# Shaping a minibinder against a MarR-type protein

The target, a bacterial HTH marR-type domain-containing protein: MGTRGVTTAGTSLTGSLTRAARAVAARVEQVLAKEGLTLDQWLVLDALSGKGGLAMADLADRTLATAPTLTRVVDKLVTTAQAYREVDAADRRRVLVHLSARGRATYRRVATKVSEVEAGLAVPDDVLVALRGLGD

The starting minibinder, 81 residues long: MEYKLIVYAKKTGIALFKEIISEEMKNKIQKEMKKYALEVLPDNSLVLKKEVAEKILKKFGIKVELKTSEPIVIADFIELN

The site combines a target strand carrying Tyr84, Arg85 and Glu86 with a neighboring helix that begins after Ser100. A binder loop spanning Thr12 to Ala15 hydrogen-bonds to the strand, while binder Ile6, Tyr8 and Ile78 gather around Tyr84. At the helix, binder Pro42, Asp43 and Asp76 meet target Ala101 and Arg102.

Every structure and binding effect here is computed, not measured. Each design is built on and compared with the parent sequence, meaning the best one so far, and only swaps that improve on it are carried forward.

## The rim and the target strand

The first design combines Leu41→Tyr + Ile74→Trp. Both original residues sit on binder strands and graze target Ala81, and Leu41 also brushes target Arg102. Swapped into the parent sequence, the pair is predicted to impair binding severely. Tyr41 rests on Arg102 and Trp74 on Ala81, but binder Pro42 loses its packing against Arg102. The larger rings may make their contacts at a neighbor's expense.

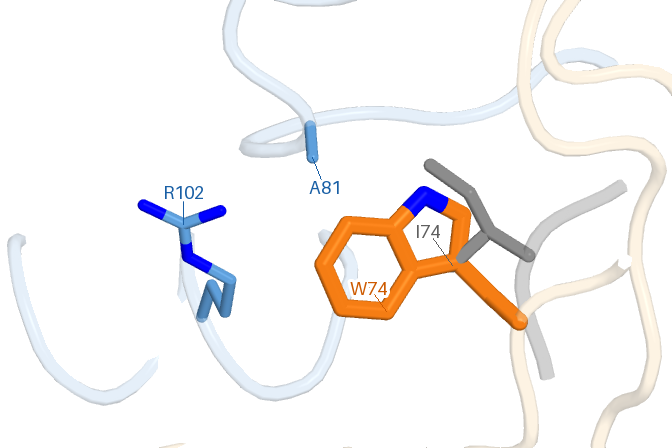
Ile74→Trp near target Ala81 and Arg102, with the old side chain in gray, the new one in orange and target residues in blue. Each close-up shows one of several predicted models, with close polar atoms joined by dashes; the text follows the consensus of the predictions, so the two can differ.

Lys18→Ser shortens a binder strand residue that lies against target Glu86 and forms a salt bridge with it. Given this swap, the model expects essentially unaltered binding, and the parent sequence stays. Ser18 hydrogen-bonds to Glu86 and binder Lys4 takes up a salt bridge with it, while binder Ile14 stops packing against target Arg85. One lysine may be covering for the other.

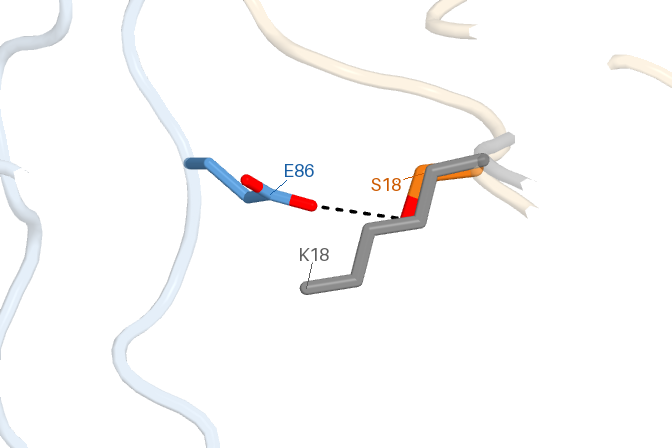
Lys18→Ser beside target Glu86.

Lys10→Met + Ile14→Arg alters the binder loop, where Lys10 skims target Val78 and Ile14 leans on target Arg85. With these swaps, the complex is predicted to form far less readily. The model cannot place the binder reliably. An arginine beside Arg85 could cause charge repulsion, although neither swap is tested alone.

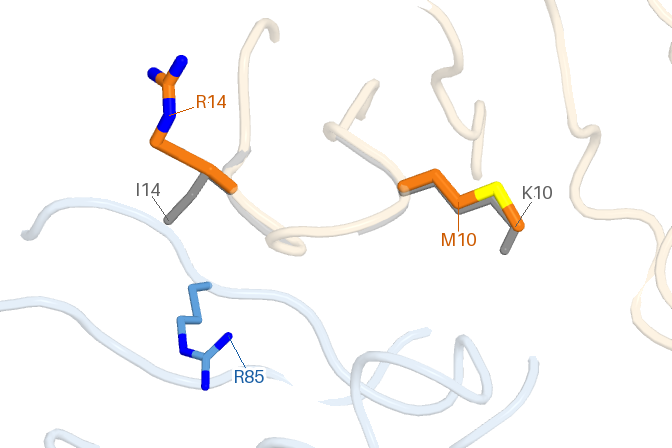
Lys10→Met + Ile14→Arg, shown with target Arg85.

Next comes Lys10→Phe + Phe77→Leu, at binder loop and strand positions that only brush target Val78 and Ala101, respectively. The predicted verdict is a large loss. Neither new residue keeps a consistent target contact, and binder Pro42 no longer packs against target Arg102. Such light contacts hardly explain the size of the loss, so an effect on the binder's own shape is possible.

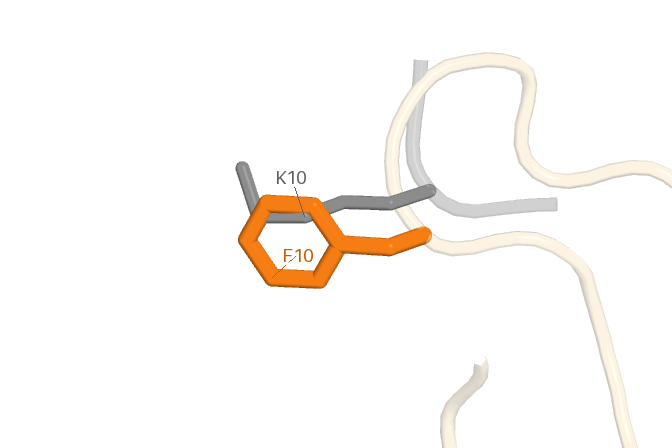
Lys10→Phe, with no target residue near enough to draw.

In Thr12→Glu + Lys18→Gln, the old threonine bonds through its backbone to target Arg85, and the lysine pairs with target Glu86. Given these swaps, the binder is expected to bind worse. Glu12 keeps the backbone bond, and Gln18 replaces the salt bridge with a hydrogen bond. Since position 18 tolerates serine, suspicion falls on Glu12, but glutamine need not behave like serine.

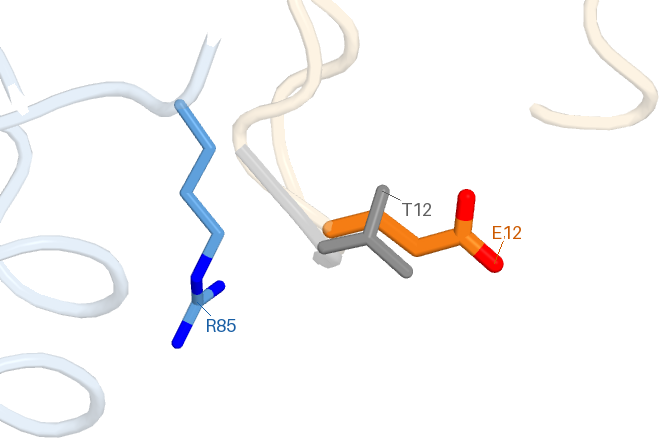
Thr12→Glu beside target Arg85.

## Between Tyr84 and the target helix

Asp76→His + Ile78→Trp changes two residues on one binder strand. Asp76 lies against target Ser100 and Ala101 and hydrogen-bonds to the Ala101 backbone, while Ile78 spans target Tyr84 and Ala101. Placed in the parent sequence, these swaps sharply impair predicted binding. No trustworthy arrangement of the complex emerges. Tryptophan may be too bulky for the space between strand and helix, though the histidine could share the blame.

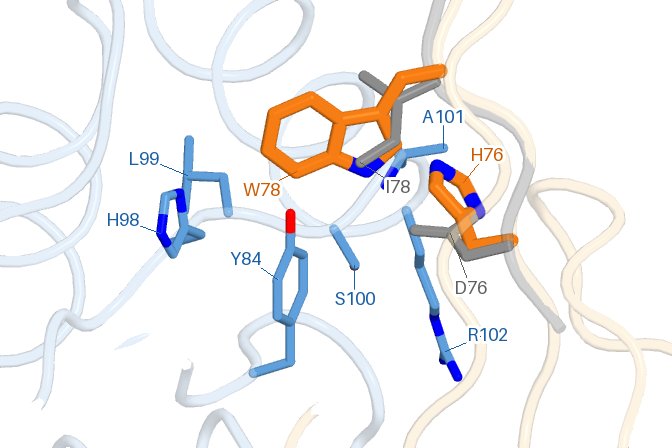
Asp76→His + Ile78→Trp laid onto the parent sequence's pose, with target Tyr84 and His98 through Arg102.

Thr12→Trp + Ile14→Val changes binder loop residues that meet target Arg85, the first by a backbone bond and the second by packing. Given this pair, the model expects diminished binding. The backbone bond survives, but the shorter Val14 scarcely reaches Arg85, and binder Pro42 loses its packing on target Arg102. Thinner packing may contribute, as may the bulk of Trp12.

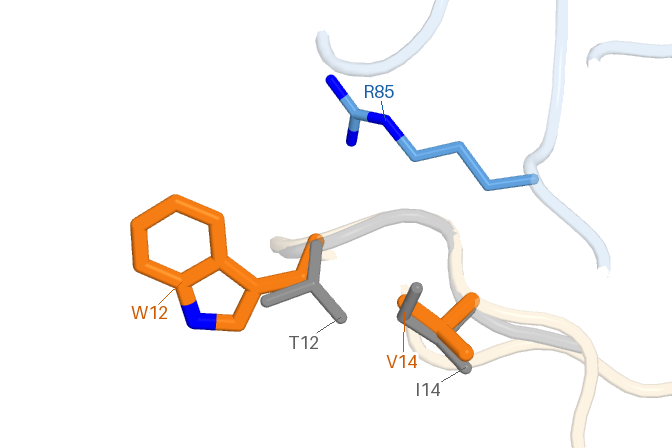
Thr12→Trp + Ile14→Val beside target Arg85.

In Gly13→Leu + Ile78→Ala, the loop glycine makes a backbone-to-backbone hydrogen bond with target Arg85, and the isoleucine covers target Tyr84 and Ala101. If the binder undergoes both swaps, the modelled complex forms much less readily. The binder's position becomes uncertain. Leucine may crowd a loop that must approach the strand closely, and alanine offers less nonpolar surface than isoleucine. Either could be responsible.

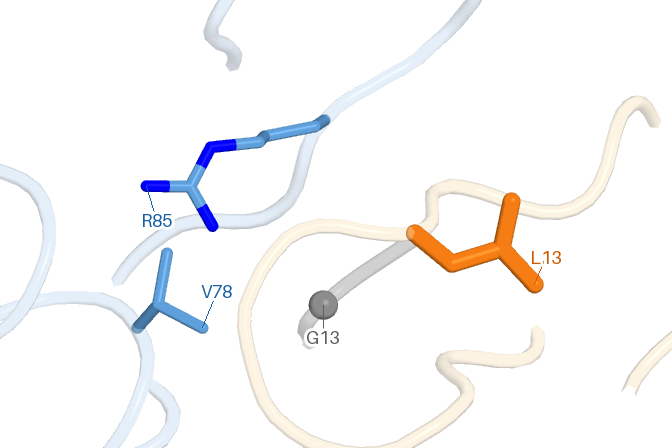
Gly13→Leu laid onto the parent sequence's pose, with target Val78 and Arg85.

Pro42→Glu replaces a binder loop residue that rests on target Arg102. The computed verdict is a gain, and this design becomes the parent sequence. Glu42 only grazes Arg102, so direct contacts do not explain the result. A negative charge near the arginine might provide longer-range attraction, or the loop may settle differently, but no salt bridge appears.

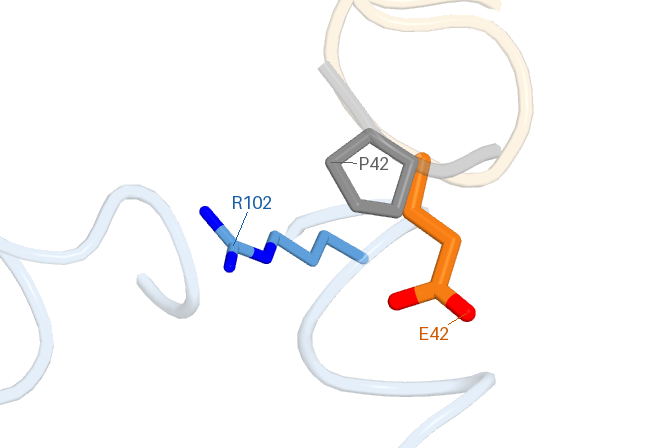
Pro42→Glu near target Arg102.

## Tyr84 and the loop along Arg85

Tyr8→Thr + Gly13→Tyr replaces a binder strand residue lying against target Tyr84, along with the glycine bonded to target Arg85. If the binder is given these swaps, it is predicted to bind far worse. The model finds no dependable way to seat it. Losing an aromatic neighbor of Tyr84 could matter, as could adding a ring at position 13. Both designs that replace Gly13 fare badly, which suggests a need for glycine, although each carries a second swap.

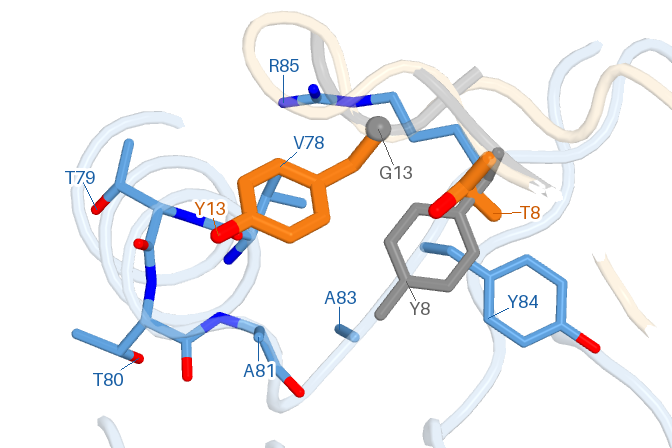
Tyr8→Thr + Gly13→Tyr laid onto the parent sequence's pose, with target Val78 through Ala81 and Ala83 through Arg85.

Ile6→Phe + Thr12→Asp involves another binder strand residue that touches target Tyr84, plus the threonine whose backbone bonds to target Arg85. Swapped into the parent sequence, the combination greatly impairs predicted binding. The placement of the binder is again unreliable. Phenylalanine may overfill the space beside Tyr84, or aspartate may unsettle the loop, and this design cannot separate the two.

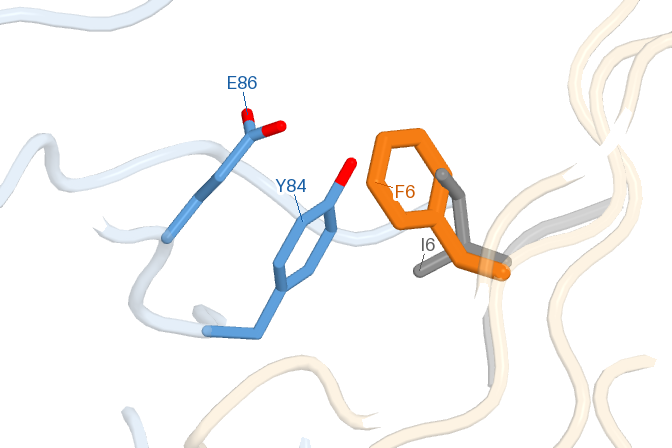
Ile6→Phe near target Tyr84 and Glu86.

Thr12→Trp now appears alone, at the loop position that bonds to target Arg85. Given this single swap, the model expects diminished binding. Trp12 retains the backbone bond, so that contact does not account for the difference. Threonine's small, branched side chain may help shape the loop, an idea consistent with the losses in the designs carrying glutamate or aspartate here.

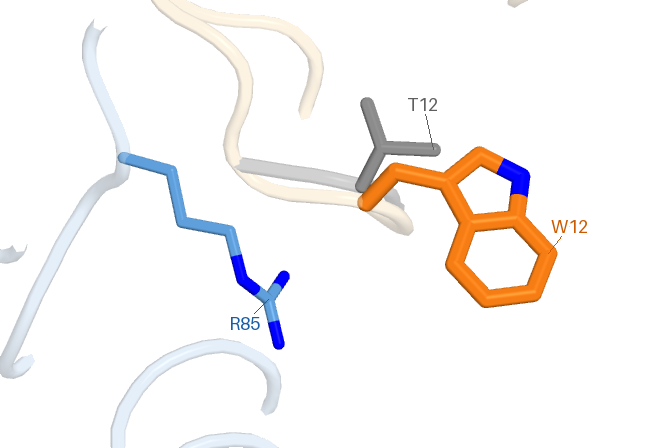
Thr12→Trp beside target Arg85.

## The start of the target helix and its surroundings

Glu42→Pro + Asp43→Pro puts two prolines side by side in a binder loop. In the parent sequence, Glu42 skims target Arg102, and Asp43 makes only light contact with target Ala101, Arg102 and Ala105. With both swaps, the complex is predicted to form more readily, and this design becomes the parent sequence. The restored Pro42 hydrogen-bonds through its backbone to Arg102, while Pro43 sits against all three helix residues.

Proline restricts the backbone and offers a compact nonpolar ring, which plausibly suits a helix face bearing two alanines. Because Pro42 with Asp43 ranks below Glu42 with Asp43, the comparison points to Pro43 as the source of the gain, at least with a proline beside it.

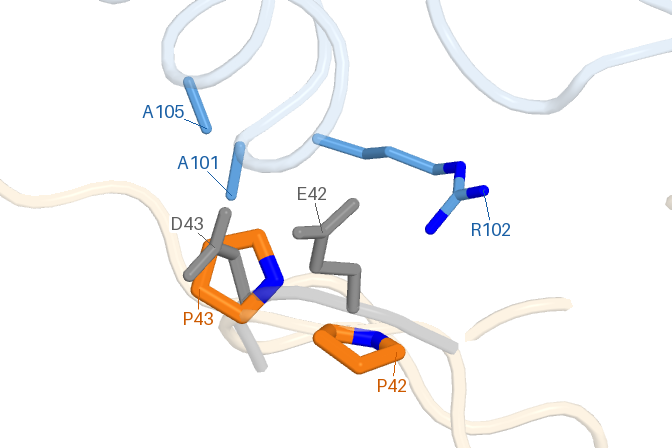
Glu42→Pro + Asp43→Pro with target Ala101, Arg102 and Ala105.

In Ser45→Gln + Asp76→His, the serine sits on a binder strand and brushes target Arg102, while the aspartate touches target Ser100 and Ala101 and bonds to the Ala101 backbone. The predicted verdict is a loss. Gln45 lies against Arg102 and hydrogen-bonds to Ser100 and to the backbones of target Ala81, Ala101 and Arg102. His76 contacts target Tyr84, Ser100 and Ala101 but lacks the aspartate's hydrogen bond, and binder Ile78 loses its packing against Tyr84. The added bonds apparently do not repay what is disturbed, a reminder that more contacts need not mean a better design.

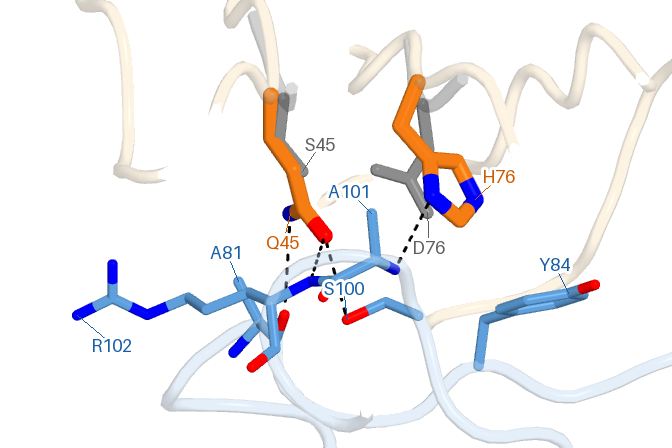
Ser45→Gln + Asp76→His among target Ala81, Tyr84, Ser100, Ala101 and Arg102.

Ile6→Val + Ser45→Gly shrinks two binder strand residues, one resting on target Tyr84 and one grazing target Arg102. If the binder is given these swaps, it is expected to bind better, and both enter the parent sequence. Val6 still meets Tyr84, and binder Lys4 gains a hydrogen bond to that tyrosine. Gly45 has no lasting target contact, and binder Asp76 stops packing against target Ser100. Smaller side chains may let the two surfaces settle together differently, though neither swap can be credited alone.

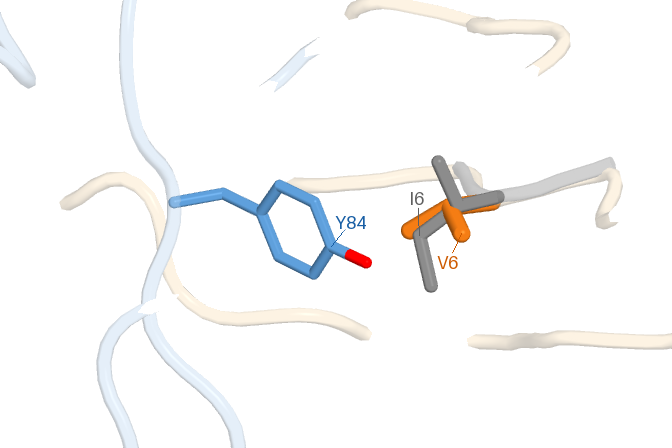
Ile6→Val beside target Tyr84.

Asn44→His + Asp76→Met changes a binder loop residue that just reaches target Ala101, and the aspartate that rests on Ala101 and bonds to its backbone. Swapped into the parent sequence, the pair is predicted to impair binding heavily. His44 holds no consistent contact, and Met76 lies against target Ser100 and Ala101 without the hydrogen bond. Binder Lys4 also loses its bond to target Tyr84, and binder Ile78 its contact with Ser100. Every design that replaces Asp76 does worse, suggesting that its short, hydrogen-bonding side chain matters, although it is never swapped alone.

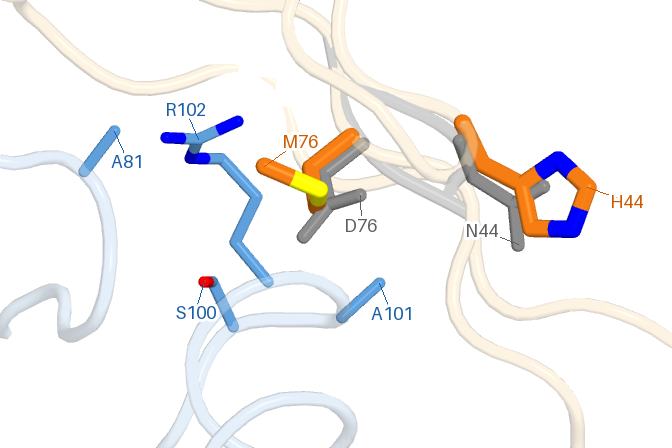
Asn44→His + Asp76→Met with target Ala81, Ser100, Ala101 and Arg102.

## The whole interface

The best design overall differs from the start by Ile6→Val + Asp43→Pro + Ser45→Gly, with position 42 back at proline. It is predicted to bind far better than the starting minibinder, and the model is confident of its interface.

Its sequence: MEYKLVVYAKKTGIALFKEIISEEMKNKIQKEMKKYALEVLPPNGLVLKKEVAEKILKKFGIKVELKTSEPIVIADFIELN

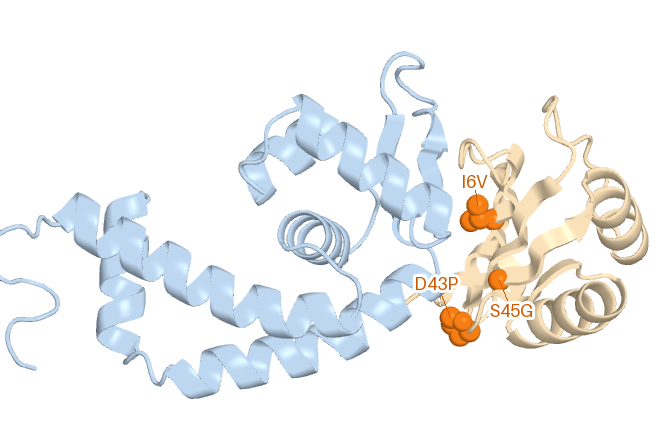
The whole final complex, with the target in pale blue, the binder in pale orange and the side chains that differ from the start as orange spheres.

Along the target strand, the predictions favor a binder loop that bonds to Arg85 through the backbones of Thr12, Gly13 and Ala15, so these side chains are best kept small. Around target Tyr84 they favor moderately sized nonpolar residues at binder positions 6 and 78, the aromatic Tyr8, and a hydrogen bond from Lys4. Binder Lys18 supplies a salt bridge to target Glu86, though serine does about as well. At the target helix, the favored binder residues are Pro42 and Pro43, with glycine at 45 and Asp76 bonded to the backbone of target Ala101.

The predictions disfavor tryptophan at binder position 12. On the weaker evidence of paired swaps, they also argue against acidic residues at 12, large side chains at 13, arginine at 14, aromatic rings at 6 or 78, and replacing Asp76. Even at the lightly touching rim, designs with added bulk fare poorly, so the modelled preference is for a compact surface that keeps its backbone hydrogen bonds and its fit around Tyr84.